Target, a GH18 domain-containing protein from Eubacteriales: MNLYEFFIKFTPDISIIRCVFATMGPPMAVAPLNNVRQVIEYGITQIPPEKILMGIPNYGYDWTLPFVQGESAAENISNIEAVERAARYGAEIQFDETAQSPFFEYTDEQGRQHVVWFENARSIEAKLRLINEYGLAGASIWTIMRPFPYGASEVLNSLYTVAKVE

Starting design, an 85-residue minibinder: SGHYELVVRPDPDSKDGEKKLKISLVDEDDEDFDENAADAQVTEEDFDEDADSVDIPMYKDGEKKAIVRINKELMDMIIRLQNIL

Backbone model:
Amino acid sequence: MNLYEFFIKFTPDISIIRCVFATMGPPMAVAPLNNVRQVIEYGITQIPPEKILMGIPNYGYDWTLPFVQGESAAENISNIEAVERAARYGAEIQFDETAQSPFFEYTDEQGRQHVVWFENARSIEAKLRLINEYGLAGASIWTIMRPFPYGASEVLNSLYTVAKVE
Amino acid sequence: SGHYELVVRPDPDSKDGEKKLKISLVDEDDEDFDENAADAQVTEEDFDEDADSVDIPMYKDGEKKAIVRINKELMDMIIRLQNIL
């Protein structure tokens, strides 16, 4: 139902603020700058800014249209795959100035319409600058982990991997 | 479960001109994650812009607890964050 979801994780010493839209829609920027700012402005009324980490999602959503609430869900894709799709289908990447986020539209091989919202250097820079603007403690960075199984042609780029040492 | 967050913030012990960052590996399910996190202190020199990835050993109380492999895309983001902070 909601246009976006807020995730605030509190601990005694630090809190993480995330403003990301759910893959259940409707289609829009993954983390629109204007909404991220609103969440930060609320958060600093509750928590000292130096104890807040801003969560930064670094992935995209590919939506098949038309959107049907309760039935539609975005495909999570890497930003690299988003750029590759734009090139594959000859789509023009556009930029929403309010959300400070890139998007494009294309028609797939089955004639289905799509809109893709993703992140690039410009959109990420805009979000990182909020850390300095509001005096936040830093960033919390995470990546999508797609559920098993995937076909050989579907590979998510992981931003980092962890190998525990005993 | 089994998911981690990589927290990047200015190193409070960093001197001017050093631009050190503190990178912490956080278990998403740990309520005391700041106290229990393994971390590493890094500078721009720890990242090779021509490499596809970098391995960062993460420590807690002087003991190596993990190795985090950071890909090129995340290295570029951390460098940008360093220049902004």

The binder's first strand pairs with the target's backbone at Ala139 and Ile141, and its fifth strand runs along target Thr161 to Val165. Its helix covers a hydrophobic patch that includes target Ile124, Leu128 and Ile141. All structures and binding outcomes here are computed, and none has been checked by experiment. Each mutant edits the incumbent, the best binder so far.

## Mutant 1

Do isoleucine in place of Leu6 and valine in place of Ala66 help or hurt?

Prediction: They hurt. In the incumbent, Leu6 pairs with the backbone of target Ile141 and rests against target Tyr160, while Ala66 grazes target residues 162 to 165. The mutant cannot be placed reliably. Both new side chains branch near the backbone and may crowd the paired strands, but neither can be blamed alone.

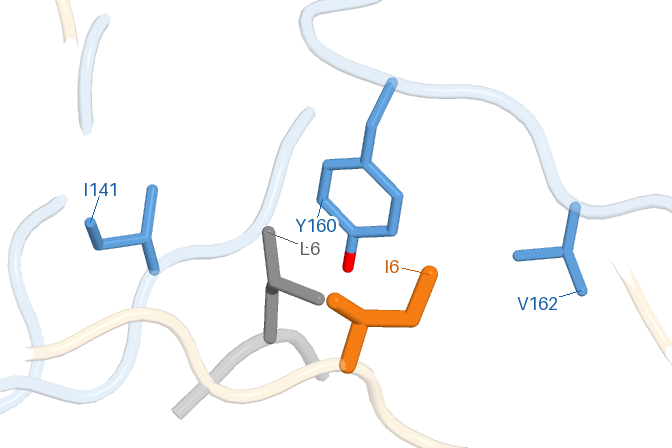
Isoleucine (orange) in place of Leu6 (gray), laid onto the incumbent's pose, with target Ile141, Tyr160 and Val162 (blue). The close-ups each come from a single predicted structure, whose polar contacts are dashed; the description keeps to bonds found in a majority of the models.

## Mutant 2

Can I order leucine in place of Val7 and lysine in place of Glu63 without losing binding?

Prediction: Yes, binding should improve, and this becomes the incumbent. Leu7 touches target Leu53 and Ser140, as valine did, and binder Phe33 gains contact with target Lys9 and Phe10. Position 63 has no lasting target contact before or after. The longer leucine may fill its site better, though the edits are not tested separately.

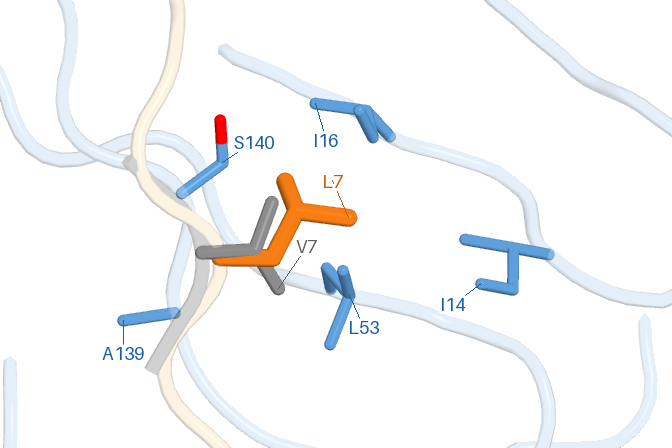
Leucine in place of Val7, with target Ile16, Leu53 and Ser140.

## Mutant 3

Would lysine in place of Glu5 strengthen the binder's grip?

Prediction: No, it weakens the grip. Glu5, in the first strand, forms a salt bridge with target Arg18, hydrogen-bonds to target Ser140 and leans on target Trp142. Lysine touches target Ile16 and Trp142, but loses both polar links and brings positive charge near target Lys9. This basic spot appears to prefer an acid.

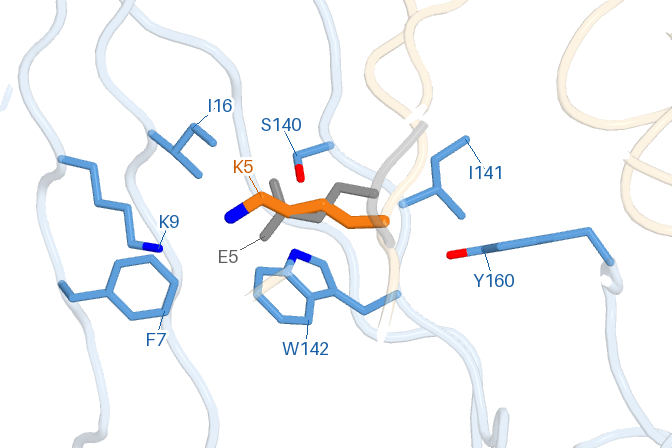
Lysine in place of Glu5, with target Lys9, Ile16, Ser140 and Trp142.

## Mutant 4

Do leucine in place of Ala66 and proline in place of Leu85 help or hurt?

Prediction: They hurt badly. Ala66 only brushes the target's last strand, and the binder's terminal Leu85 hardly reaches target Ile131. No dependable pose emerges for the mutant. Leucine may lack room between the strands, or proline may disturb the end of the helix.

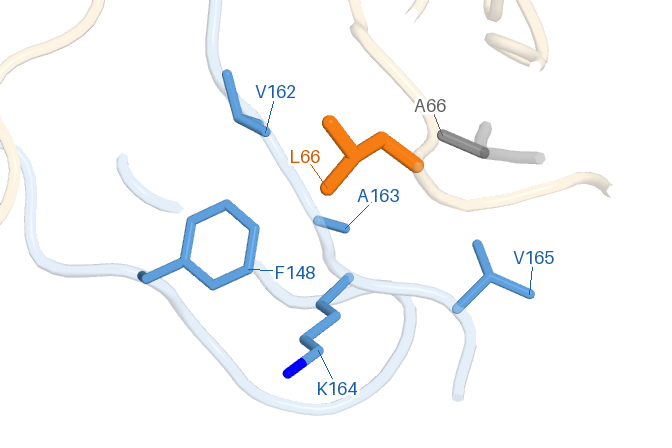
Leucine in place of Ala66, with target Val162, Ala163, Lys164 and Val165.

## Mutant 5

Can I order tryptophan in place of Glu5 and valine in place of Leu6 without worrying about binding?

Prediction: No, binding likely drops sharply, and the bound arrangement becomes uncertain. Tryptophan cannot reproduce Glu5's salt bridge to target Arg18, and valine has less reach than Leu6 toward target Tyr160. Either edit could unsettle the first strand.

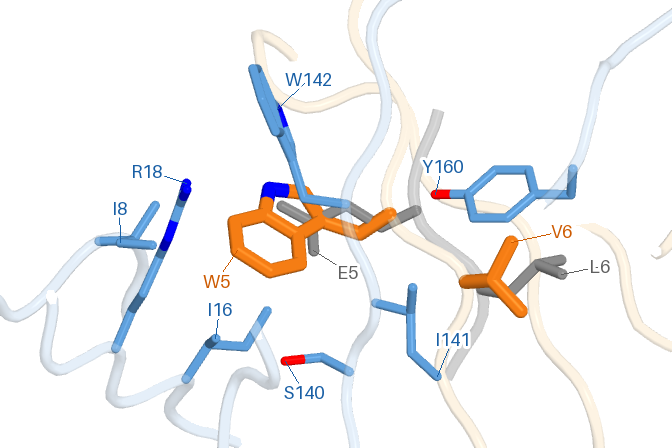
Tryptophan in place of Glu5 and valine in place of Leu6, with target Arg18, Ile141, Trp142 and Tyr160.

## Mutant 6

Would tyrosine in place of Leu74 tighten the hold on the target?

Prediction: No, it loosens it greatly. Leu74 projects from the helix against target Ile141, Leu159 and Tyr160. The mutant has no trustworthy pose, but a rigid ring with a hydroxyl is plausibly too bulky or too polar for this hydrophobic spot.

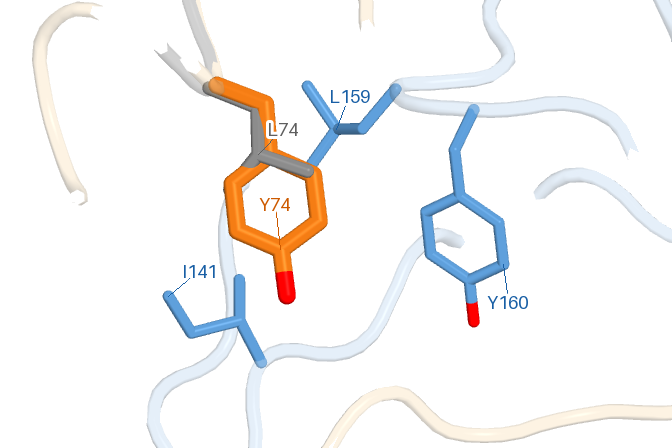
Tyrosine in place of Leu74, with target Ile141, Leu159 and Tyr160.

## Mutant 7

Do leucine in place of Gly2 and tyrosine in place of Asp34 help or hurt?

Prediction: They help, and both loop edits carry forward. Gly2 has no stable partner, whereas Leu2 makes a backbone hydrogen bond with target Met145. Tyr34 keeps aspartate's contact with target Thr11 without placing a negative charge beside target Asp13. Longer backbone pairing, reduced repulsion or both may account for the gain.

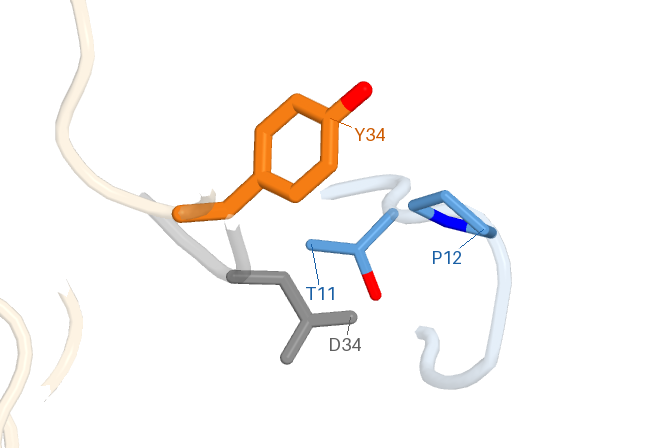
Tyrosine in place of Asp34, with the old binder laid onto the new pose beside target Thr11 and Pro12.

## Mutant 8

Can I order glutamate in place of Tyr34 without sacrificing binding?

Prediction: Yes, binding should improve, making this the incumbent. Tyrosine simply rests on target Thr11, while glutamate also hydrogen-bonds to it and reaches target Ile14. Elsewhere, binder His3, Asp27 and Glu28 gain hydrogen bonds to target Thr143, Lys9 and Trp142, respectively. Negative charge returns near target Asp13, so the added contacts seem to outweigh that repulsion.

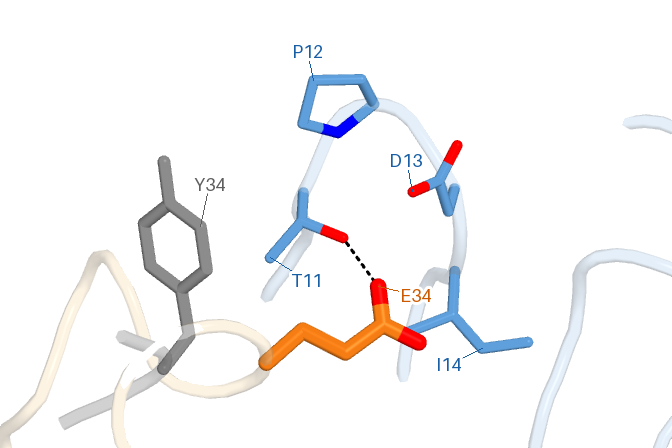
Glutamate in place of Tyr34, with target Thr11, Asp13 and Ile14.

## Mutant 9

Would aspartate in place of Lys65 strengthen binding?

Prediction: No, it weakens it. Aspartate gains a salt bridge with target Lys164, but this fifth-strand position switches backbone partner from target Glu166 to Val165. Binder Leu2 and His3 also lose hydrogen bonds to target Arg146 and Thr143. The shifted pairing may cost more than the salt bridge repays.

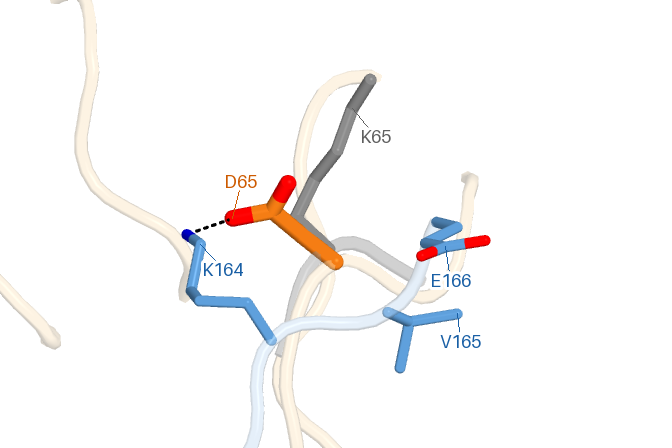
Aspartate in place of Lys65, with target Lys164, Val165 and Glu166.

## Mutant 10

Does tryptophan in place of Asp30 help or hurt?

Prediction: It hurts greatly. Asp30 sits in a loop and only skims target Lys9, and tryptophan finds no consistent partner. Contacts shift elsewhere, with binder His3 losing its bond to target Thr143, but they do not explain so large a drop.

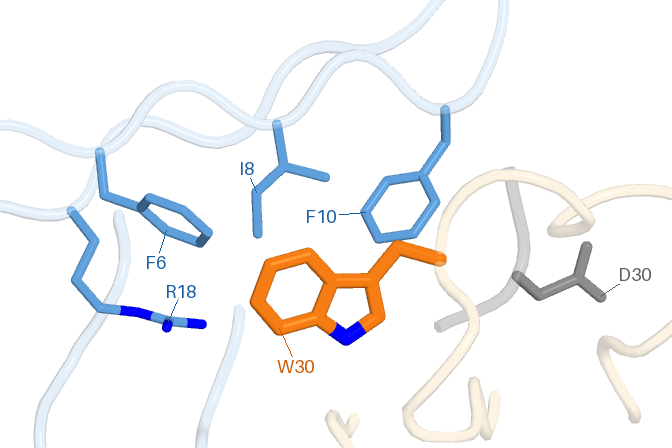
Tryptophan in place of Asp30, with target Phe6, Ile8, Phe10 and Arg18.

## Mutant 11

Can I order isoleucine in place of Ala66 and glycine in place of Met77 without risking binding?

Prediction: No, binding likely falls steeply, and no convincing pose remains. In the incumbent, Ala66 touches target Val165, and Met77 nestles among target Ile56, Ile124, Leu128 and Ile141. Glycine removes that side chain and tends to destabilize helices, though crowding by isoleucine could also contribute.

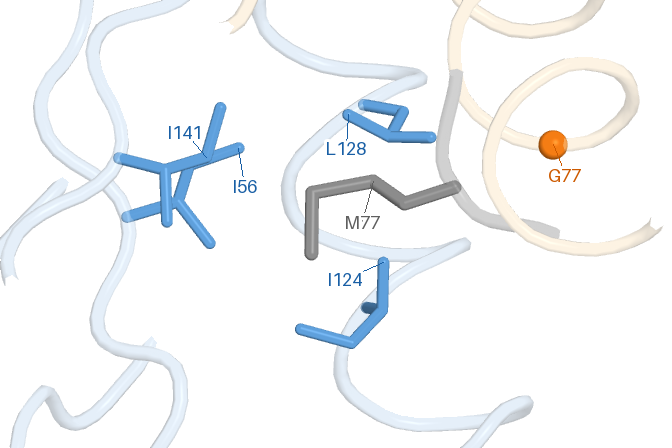
Glycine in place of Met77, laid onto the incumbent's pose, with target Ile56, Ile124, Leu128 and Ile141.

## Mutant 12

Would proline in place of Glu5 give a firmer grip?

Prediction: No, the grip is far weaker and the pose unresolved. Glu5 now forms a salt bridge with target Lys9 and still contacts target Ser140 and Trp142. Proline lacks both the charge and a backbone amide hydrogen, so it probably disrupts the strand as well as the polar links.

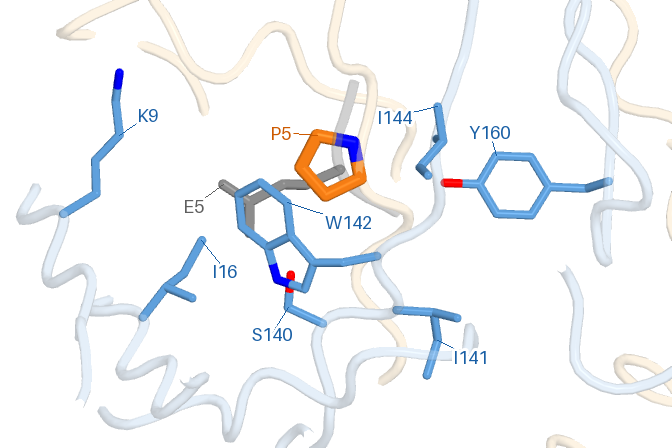
Proline in place of Glu5, with target Lys9, Ser140 and Trp142.

## Mutant 13

Does leucine in place of Val8 help or hurt?

Prediction: It hurts. Leucine keeps the first strand's backbone bond to target Ala139 and adds contact with target Ile141. However, binder Glu34 loses touch with target Ile14, and binder Asn71 loses contacts with target Tyr160 and Thr161. Fitting the larger side chain may displace other parts of the interface.

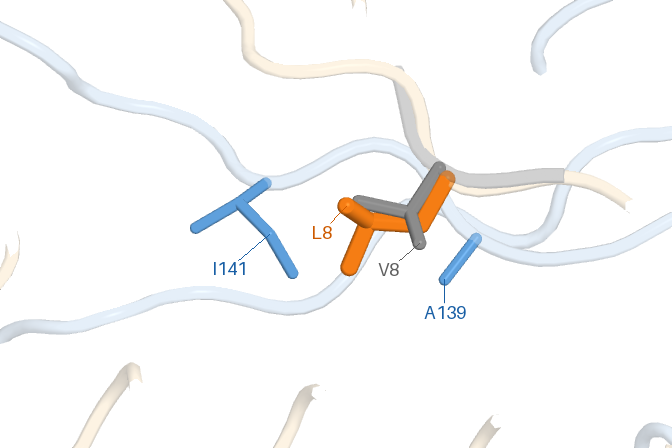
Leucine in place of Val8, with target Ala139 and Ile141.

## Mutant 14

Can I order leucine in place of Glu28 without giving up binding?

Prediction: No, binding likely drops. From its loop, Glu28 makes a backbone hydrogen bond with target Lys9 and also hydrogen-bonds to target Trp142. Leucine holds on to neither, suggesting that a polar side chain helps tether this loop.

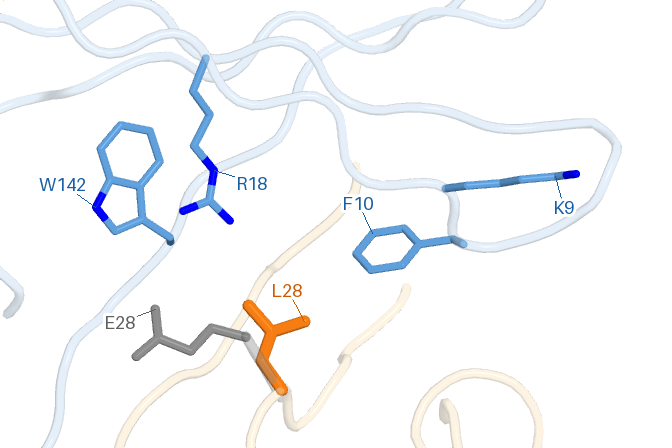
Leucine in place of Glu28, with target Lys9, Arg18 and Trp142.

## Mutant 15

Would aspartate in place of Glu28 and alanine in place of Leu74 strengthen the grip?

Prediction: No, they weaken it severely. Asp28 loses the bond to target Trp142 but gains salt bridges with target Lys9 and Arg18. Leu74 lies against target Ile141 and Thr161, whereas alanine touches only target Leu159. Lost helix packing is a plausible cause, although neither edit is tested alone.

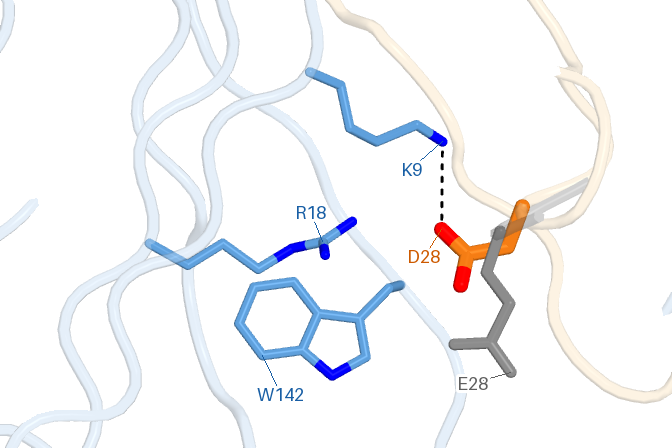
Aspartate in place of Glu28, with target Lys9, Arg18 and Trp142.

## The final design

Mutant 8 is the overall best, with a confidently modeled interface and far better predicted binding than the start. It carries leucine in place of both Gly2 and Val7, glutamate in place of Asp34, and lysine in place of Glu63.

Final sequence: SLHYELLVRPDPDSKDGEKKLKISLVDEDDEDFEENAADAQVTEEDFDEDADSVDIPMYKDGKKKAIVRINKELMDMIIRLQNIL

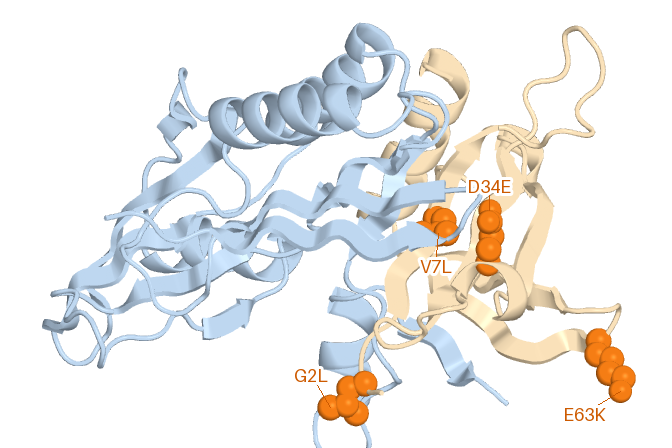
The final complex, with the target pale blue, the binder pale orange and side chains that differ from the start as orange spheres.

## What this target wants

The predictions favor backbone pairing along two stretches: binder residues 2 to 8 with target Ala139 to Arg146, and binder residues 65 to 69 with target Val162 to Glu166. In the binder's first strand, they favor glutamate at 5 for the nearby basic residues, leucine at 6 and 7, and the smaller valine at 8. On the helix, hydrophobic Leu74 and Met77, joined by Leu81 and Ile84, cover the patch around target Leu128 and Ile141. In the binder's loop, Phe33 supplies packing, while glutamates at 28 and 34 hydrogen-bond to target Trp142 and Thr11.

The predictions disfavor lysine or proline at binder position 5, leucine at 8 or 28, tryptophan at 30, aspartate at 65 and tyrosine at 74. Enlarging Ala66, replacing Leu6 with isoleucine or valine, and shrinking Leu74 or Met77 also look risky, though that evidence comes only from paired edits.